Client: A proline on a loop sits at the heart of this site, on a ChrR-like cupin domain-containing protein from Pseudomonadota.

The target sequence is: MLELNADFSRPVVVRTAAMEWRSSPGAGVWRKRLELRGAAESGRVTSIVRYDAGSRFPPHEHPEGEEILVLEGILADEHGSYPAGTYLLNPEGFRHAPRSDQGCVLFVKLRQYPGSDRSHCEVDSNSATWQQSEPPGREVLPLYDEHGHRESMRLVRLAPGTRVPEHDHPGGEEIYVMAGSLADGQGTYEQGTWLRFPDGSRHQPFSDEGCTLYVKTGHLWDL

The starting 64-residue minibinder is: MTVEELEDIIFKLMDRLEDFTEEEQEAIEDLYQWYMKYGLTEPELEHQVKWLEKRVVGFEERVK

Backbone model:
């Protein structure tokens, strides 16, 4: 099995807008793979996934969990309808039959949330209350932070001109730029850029135009 | 080809995985993981056979 961006001790930057969509075994299901680590039967995957209009999947479970952030369009299943800006964590044992009548684009992580003790999570960022944070101009929307598990996920919004003071990230940091742009001393990262920084990395990000980010921390301790 | 025939082929390909190039192995494993998660259904069969043939040329003969 080929691995992709599997060395968690190295920083990674992937500009997904420049990637080609690749076909999959599912008709109308297209992928941009960002991260692939482990054996075939237990591999961890991070991808951008596109479902063409009319896509449907049979009922299935999520070994070691499935995390979804809806980037465009609408994803649905028998439990609800999930427009762009909706976050889902489908824990191990959760079963559903997803579909997308009009099509959608998703940020997806598979097999990264083992354990039967995790809660199902659903957050619609379009109706949720964002919290002011430090520094001024930074807002946070908590997505997943559950006692007994190291990793946590949130959305972060930076107003134009916001500079985040230099800091480190125990357990690493992973970012997907959902809107706007983010920058640091190493470059500028426009919408669709995926970034991953090892345990203990330090950086001072800023956003001249403002941005909205998916941020995951605490999952890279064993680097 | 039938759903049952493709199921049999997927398992045979996995049994002989090291006989294939790394790119071919990736395709075989991708289809195997899809099968383990979603199964195979008649509406998807034509797509899956074509998808696999593009990536593992002659797969049906190569498992005999």
């Amino acid at each position: 099995m080929l691995e992709l961006n599997a060395d968690f001790s190295r920083p990674v930057v992937v500009r997904t807008a420049a990637m080609e969509w690749r076909s999959s075994p599912g008709a109308g299901v297209w992928r941009k793979r960002l991260e692939l680590r482990g054996a075939a039967e237990s591999g961890r995957v991070t991808s951008i996934v596109r479902y063409d209009a009319g896509s449907r999947f049979p009922p299935h479970e999520h070994p070691e969990g499935e995390e979804i952030l809806v980037l465009e369009g609408i994803l649905a299943d028998e439990h609800g309808s999930y427009p762009a800006g909706t976050y889902l964590l489908n824990p191990e044992g959760f079963r559903h039959a997803p579909r997308s009548d009009q099509g959608c684009v998703l940020f997806v992580k598979l097999r990264q949330y083992p354990g039967s003790d995790r809660s199902h999570c659903e957050v619609d960022s379009n109706s949720a209350t964002w919290q002011q944070s430090e520094p001024p101009g930074r807002e946070v929307l908590p997505l997943y932070d559950e006692h007994g598990h190291r990793e946590s996920m949130r959305l972060v919004r930076l107003a134009p001109g916001t500079r985040v003071p230099e800091h480190d990230h125990p357990g690493g940091e992973e970012i997907y730029v959902m809107a706007g742009s983010l920058a640091d001393g190493q470059g500028t990262y426009e919408q669709g850029t995926w970034l991953r920084f090892p345990d203990g990395s330090r950086h001072q990000p800023f956003s001249d135009e403002g941005c909205t980010l998916y941020v995951k921390t605490g999952h890279l301790w064993d680097l | 080809m039938t759903v049952e025939e493709l199921e049999d082929i997927i398992f045979k390909l996995m049994d002989r995985l090291e006989d294939f190039t790394e790119e071919e192995q990736e395709a075989i494993e991708d289809l195997y993981q899809w099968y383990m998660k979603y199964g195979l259904t008649e509406p998807e069969l034509e797509h899956q056979v074509k998808w696999l043939e593009k990536r593992v040329v002659g797969f049906e003969e190569r498992v005999k």

How do they meet?

Consultant: All structures and binding effects here are computed predictions, not measurements. Binder helices 2 and 3 gather around that proline, target P25. Helix 2 also reaches target R31, R33, F57 and H60, while helix 3 hydrogen-bonds along the target loop from S23 to A27.

Client: Binder W34 rests against target P25, G26, V29 and F57, and binder K37 against target H60. Is W34Q/K37W predicted to outperform the start?

Consultant: No, it is predicted to underperform badly, with no reliable bound arrangement. Losing the broad tryptophan ring at 34 is a plausible cause, but added bulk at 37 could contribute.

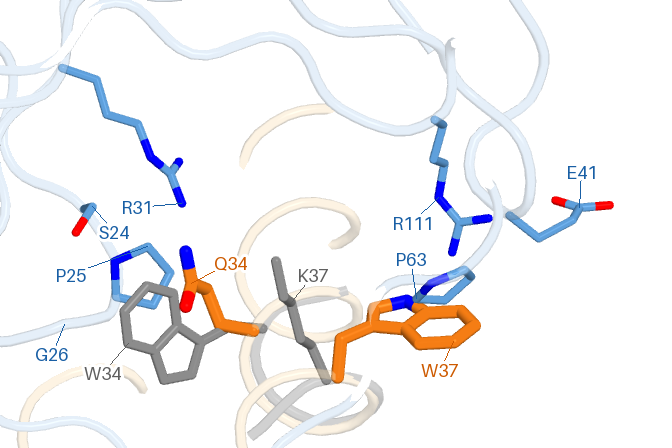
W34Q/K37W is overlaid on the earlier pose near target P25, G26 and R111, with old side chains gray, new ones orange and target residues blue. The close-ups each come from a single predicted structure, whose polar contacts are dashed; the text goes by what most predictions agree on, which may be fewer bonds.

Client: Binder E44 hydrogen-bonds to the backbone of target A27. Could E44Q give a tighter hold?

Consultant: Yes, the modelled hold is tighter, and this becomes the parent sequence, the basis for further designs. Glutamine keeps the bond and settles against target G26 and A27, though a few contacts elsewhere disappear. A neutral amide probably costs less to tuck against backbone than a charge.

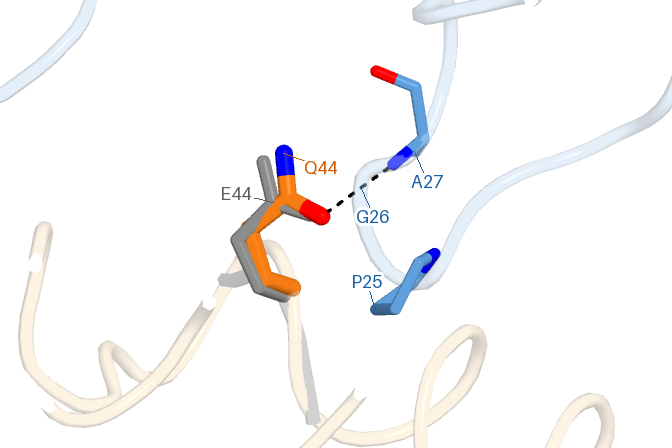
E44Q is shown beside target P25, G26 and A27.

Client: Binder Q25 has no lasting contact, and E29 only grazes target M1 and A40. Is Q25A/E29R a better binder than the parent sequence?

Consultant: No, they are predicted to be on par, so neither replacement stays. Arginine leans on target A40, and alanine remains uninvolved. Both positions seem peripheral.

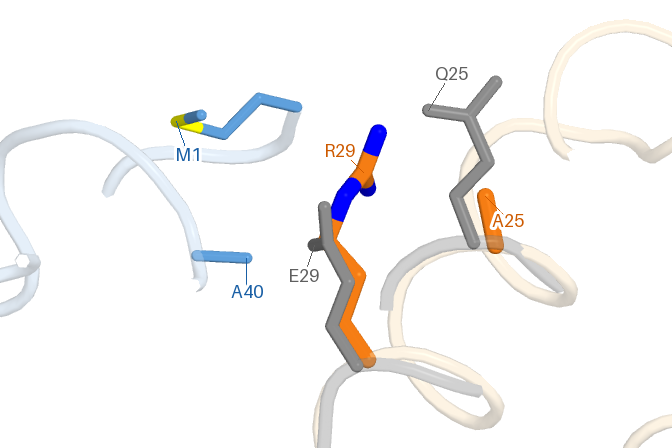
Q25A/E29R is shown with target M1 and A40.

Client: Binder Q33 lies against target E41, and binder R55 hydrogen-bonds to target S23. Does Q33T/R55I leave binding unchanged?

Consultant: No, predicted binding goes down. Threonine only brushes target A40, isoleucine finds no steady partner, and binder W51 loses its bond to the backbone of target S24. Thinner hydrogen bonding may explain it, though neither replacement is tested alone.

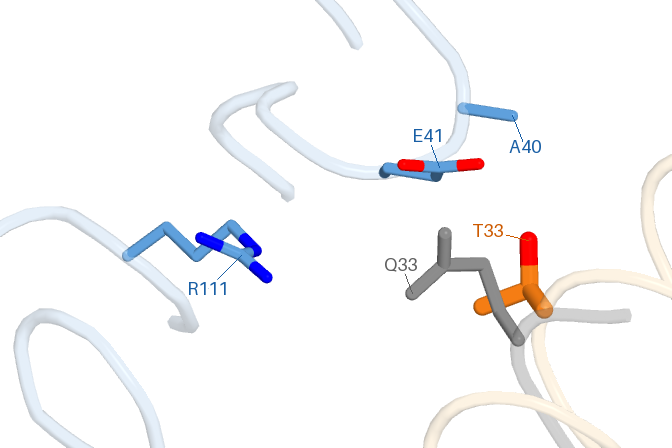
Q33T is shown with target A40, E41 and R111.

Client: Binder D30 touches target P25 and forms salt bridges with target R31 and R33, while binder L31 skims that proline. Is D30E/L31V better, worse or the same?

Consultant: Worse, by prediction. Glutamate keeps both bridges and valine meets the proline, so their contacts don't explain the drop. Binder Q44 loses touch with target G26, perhaps reflecting a small shift in fit.

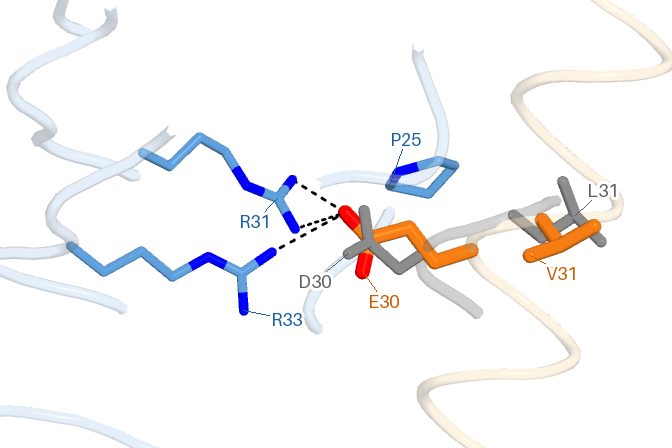
D30E/L31V is shown with target P25, R31 and R33.

Client: Binder E29 grazes target M1 and A40, while binder Q44 sits against target G26 and bonds to A27. Does E29Y/Q44F compromise binding?

Consultant: Yes, severely in the prediction, which yields no trustworthy complex. Phenylalanine cannot supply glutamine's side-chain hydrogen bond and may crowd the loop, although the tyrosine could share the blame.

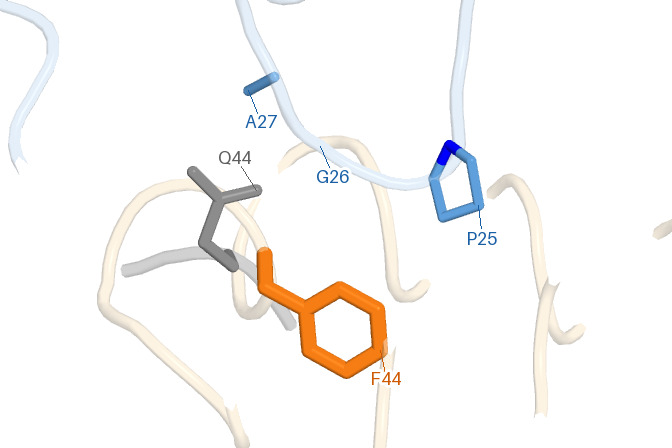
Q44F is overlaid on the earlier pose beside target P25, G26 and A27.

Client: Binder L31 only just reaches target P25. Does L31F outperform the parent sequence?

Consultant: No, they are expected to perform alike, and leucine stays. The ring makes fuller contact with the proline, but extra surface here apparently adds little.

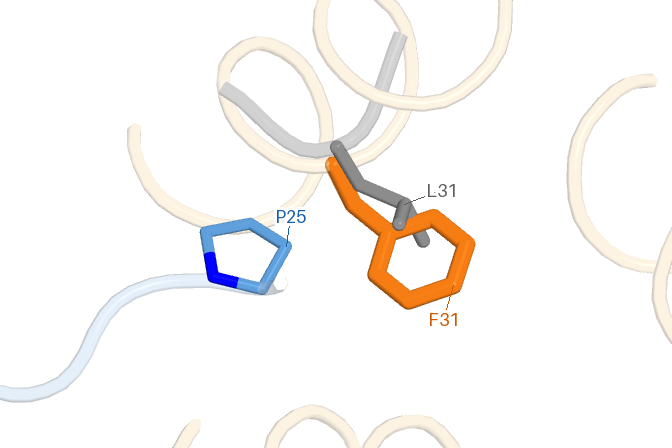
L31F is shown next to target P25.

Client: Binder H47 bonds to the backbone of target S24 and covers P25, G26 and A27, while binder E29 grazes target M1 and A40. Could E29I/H47Q tighten the hold?

Consultant: No, the computed hold is far looser, with no dependable placement. The loop may need a flat ring at binder position 47, but this pair cannot isolate that effect.

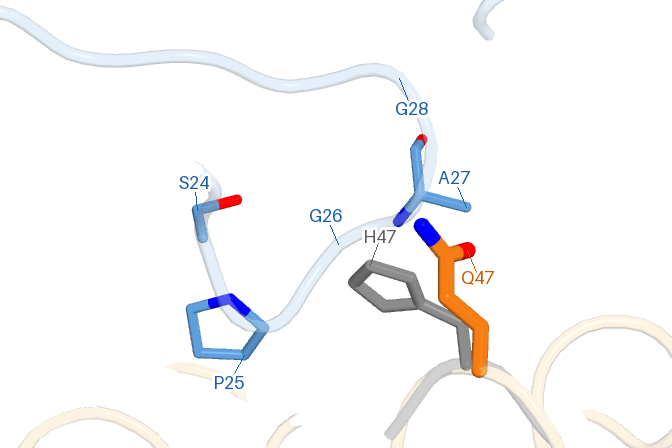
H47Q is overlaid on the earlier pose along target S24 to G28.

Client: Binder D30 pairs with target R31 and R33 beside P25. Does D30Y make a better binder?

Consultant: No, it is predicted to be far poorer, without a convincing bound position. Tyrosine removes the negative charge facing both arginines and is probably too bulky as well.

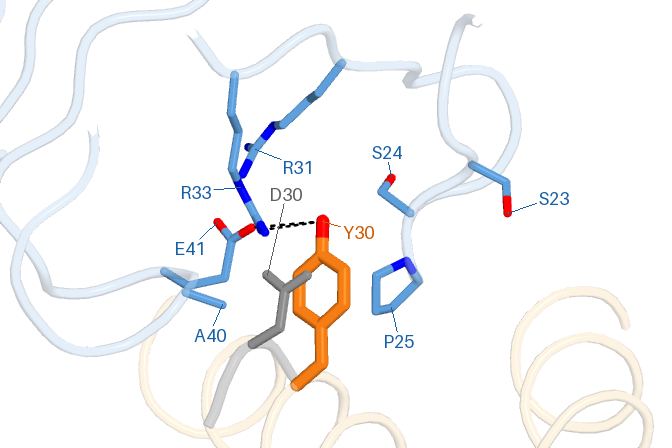
D30Y is shown with target P25, R31 and R33.

Client: Binder Y38 lies against target F57, P58 and H60. Does Y38L leave binding unchanged?

Consultant: Yes, predicted binding is about the same, and tyrosine stays. Leucine touches the same residues, suggesting that this patch needs nonpolar surface more than a ring or hydroxyl.

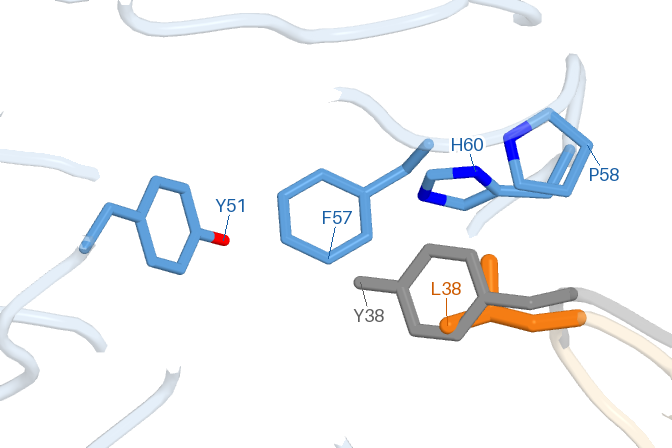
Y38L is shown with target F57, P58 and H60.

Client: In the parent sequence, binder K37 touches target H60 and forms a salt bridge with target E66. Is K37E better, worse or the same?

Consultant: Better, as computed, so it joins E44Q in the parent sequence. Glutamate trades those contacts for a hydrogen bond to target H62 and a salt bridge with target R111. Binder Y32 and M36 also gain contact with target A40 and E41, respectively. The new partners may seat helix 2 more comfortably.

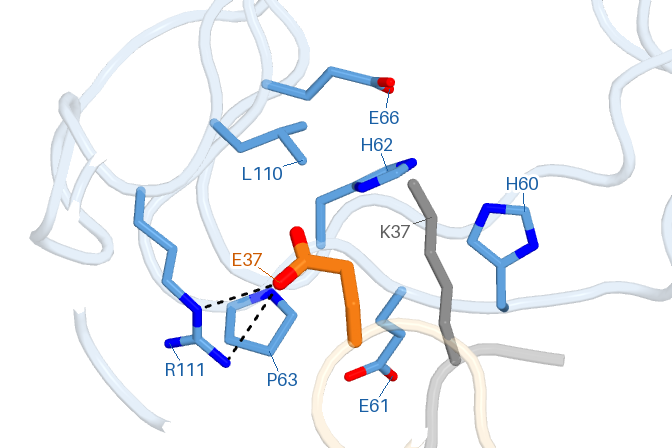
K37E is shown among target H60, H62, E66 and R111.

Client: Binder E37 now engages target H62 and R111, and binder H47 lines the target loop from S24 to A27. Does E37Y/H47Y compromise binding?

Consultant: No, it is a predicted improvement, and both replacements enter the parent sequence. Binder Y37 nestles against target H62, P63, L110 and R111 and hydrogen-bonds to the backbone of P63 and G65. Binder Y47 preserves histidine's contacts. The richer fit at 37 suggests that shape can outweigh charge there, but either replacement could contribute.

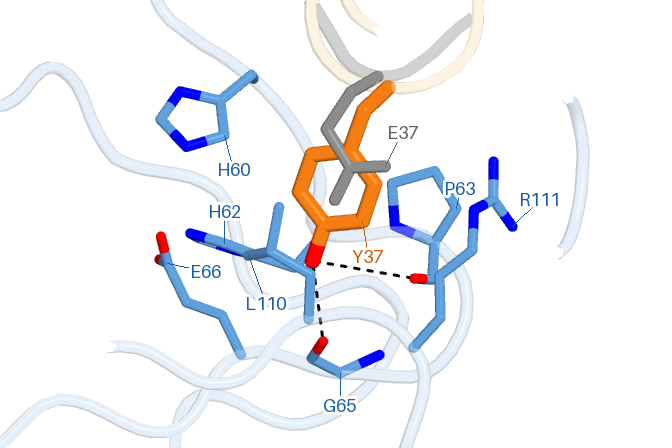
E37Y is shown among target H62, P63, G65, L110 and R111.

Client: Binder M36 rests on target E41. Does M36E outperform the parent sequence?

Consultant: No, it is predicted to underperform, despite keeping that contact and adding a salt bridge with target R111. Placing an acid against target E41 may cost more than the bridge returns.

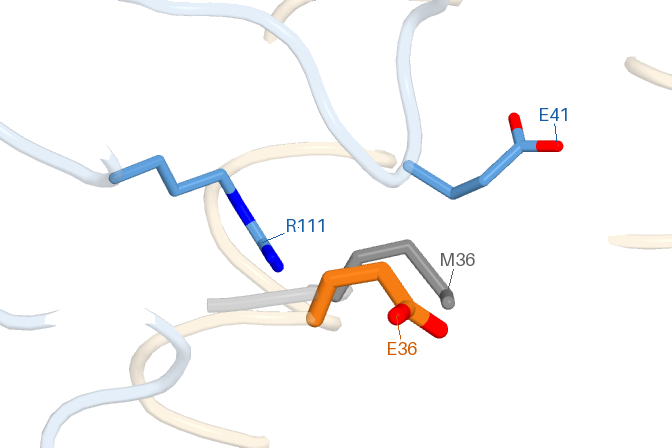
M36E is shown with target E41 and R111.

Client: Binder D30 still touches target P25 and bridges to target R31 and R33. Could D30S give a tighter hold?

Consultant: No, the modelled hold is much looser. Serine loses both bridges and hardly reaches the proline. With small and large neutral residues both faring badly, the missing charge is the likeliest cause.

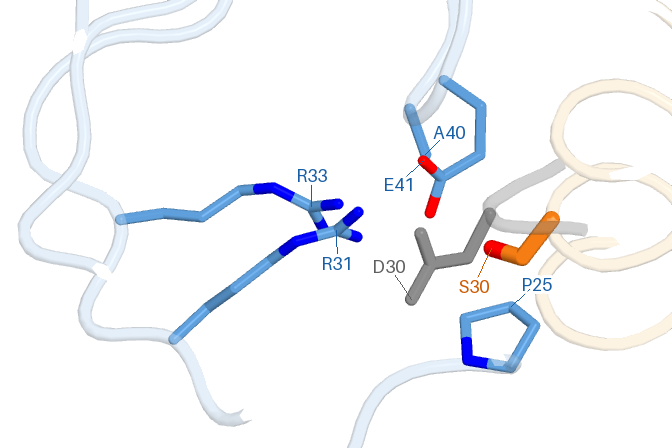
D30S is shown with target P25, R31 and R33.

Client: Binder Q48 hydrogen-bonds to the backbone of target P25. Is the Q48Y design a better binder?

Consultant: No, it is predicted to be much poorer, and no credible docking emerges. A rigid ring probably cannot reproduce the amide's bond in the space available.

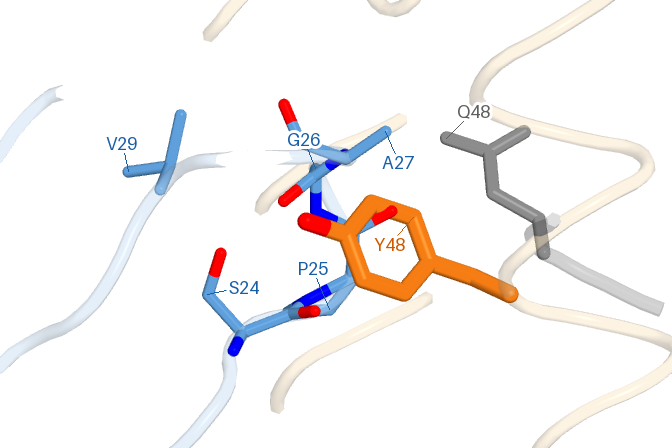
Q48Y is overlaid on the earlier pose near target S24, P25, G26 and A27.

Client: Which design comes out best overall?

Consultant: The one carrying K37Y/E44Q/H47Y, which has a confidently modelled interface and is predicted to bind far better than the start.

Its sequence is: MTVEELEDIIFKLMDRLEDFTEEEQEAIEDLYQWYMYYGLTEPQLEYQVKWLEKRVVGFEERVK

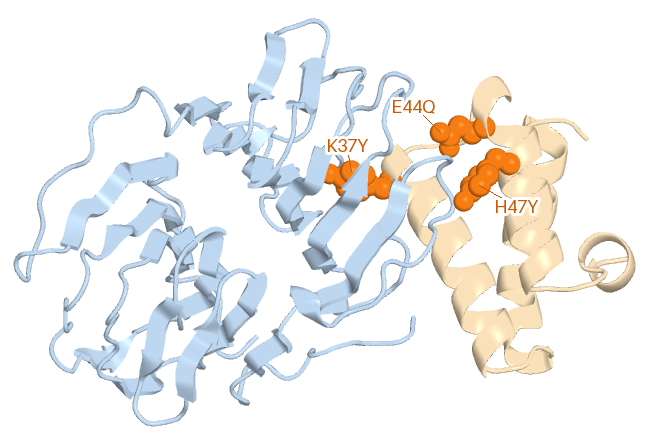
The whole final complex shows the target in pale blue and the binder in pale orange, with K37Y/E44Q/H47Y as orange spheres.

Client: What does this target want from a binder?

Consultant: The predictions favor an acid at binder position 30, facing target R31 and R33, with aspartate the safest choice. Around the target's P25 loop, they favor binder rings and neutral hydrogen-bonding groups: glutamine at 44 and 48 and, on evidence from paired replacements, tryptophan at 34 and tyrosine or histidine at 47. Binder W51 and R55 add bonds to that loop. At binder position 37, they favor reaching target H62 and R111, with tyrosine in the best design.

Binder positions 31 and 38 tolerate the hydrophobic alternatives tried. The predictions argue against neutralizing 30, putting an acid at 36, or exchanging the loop-binding amides for bulky rings.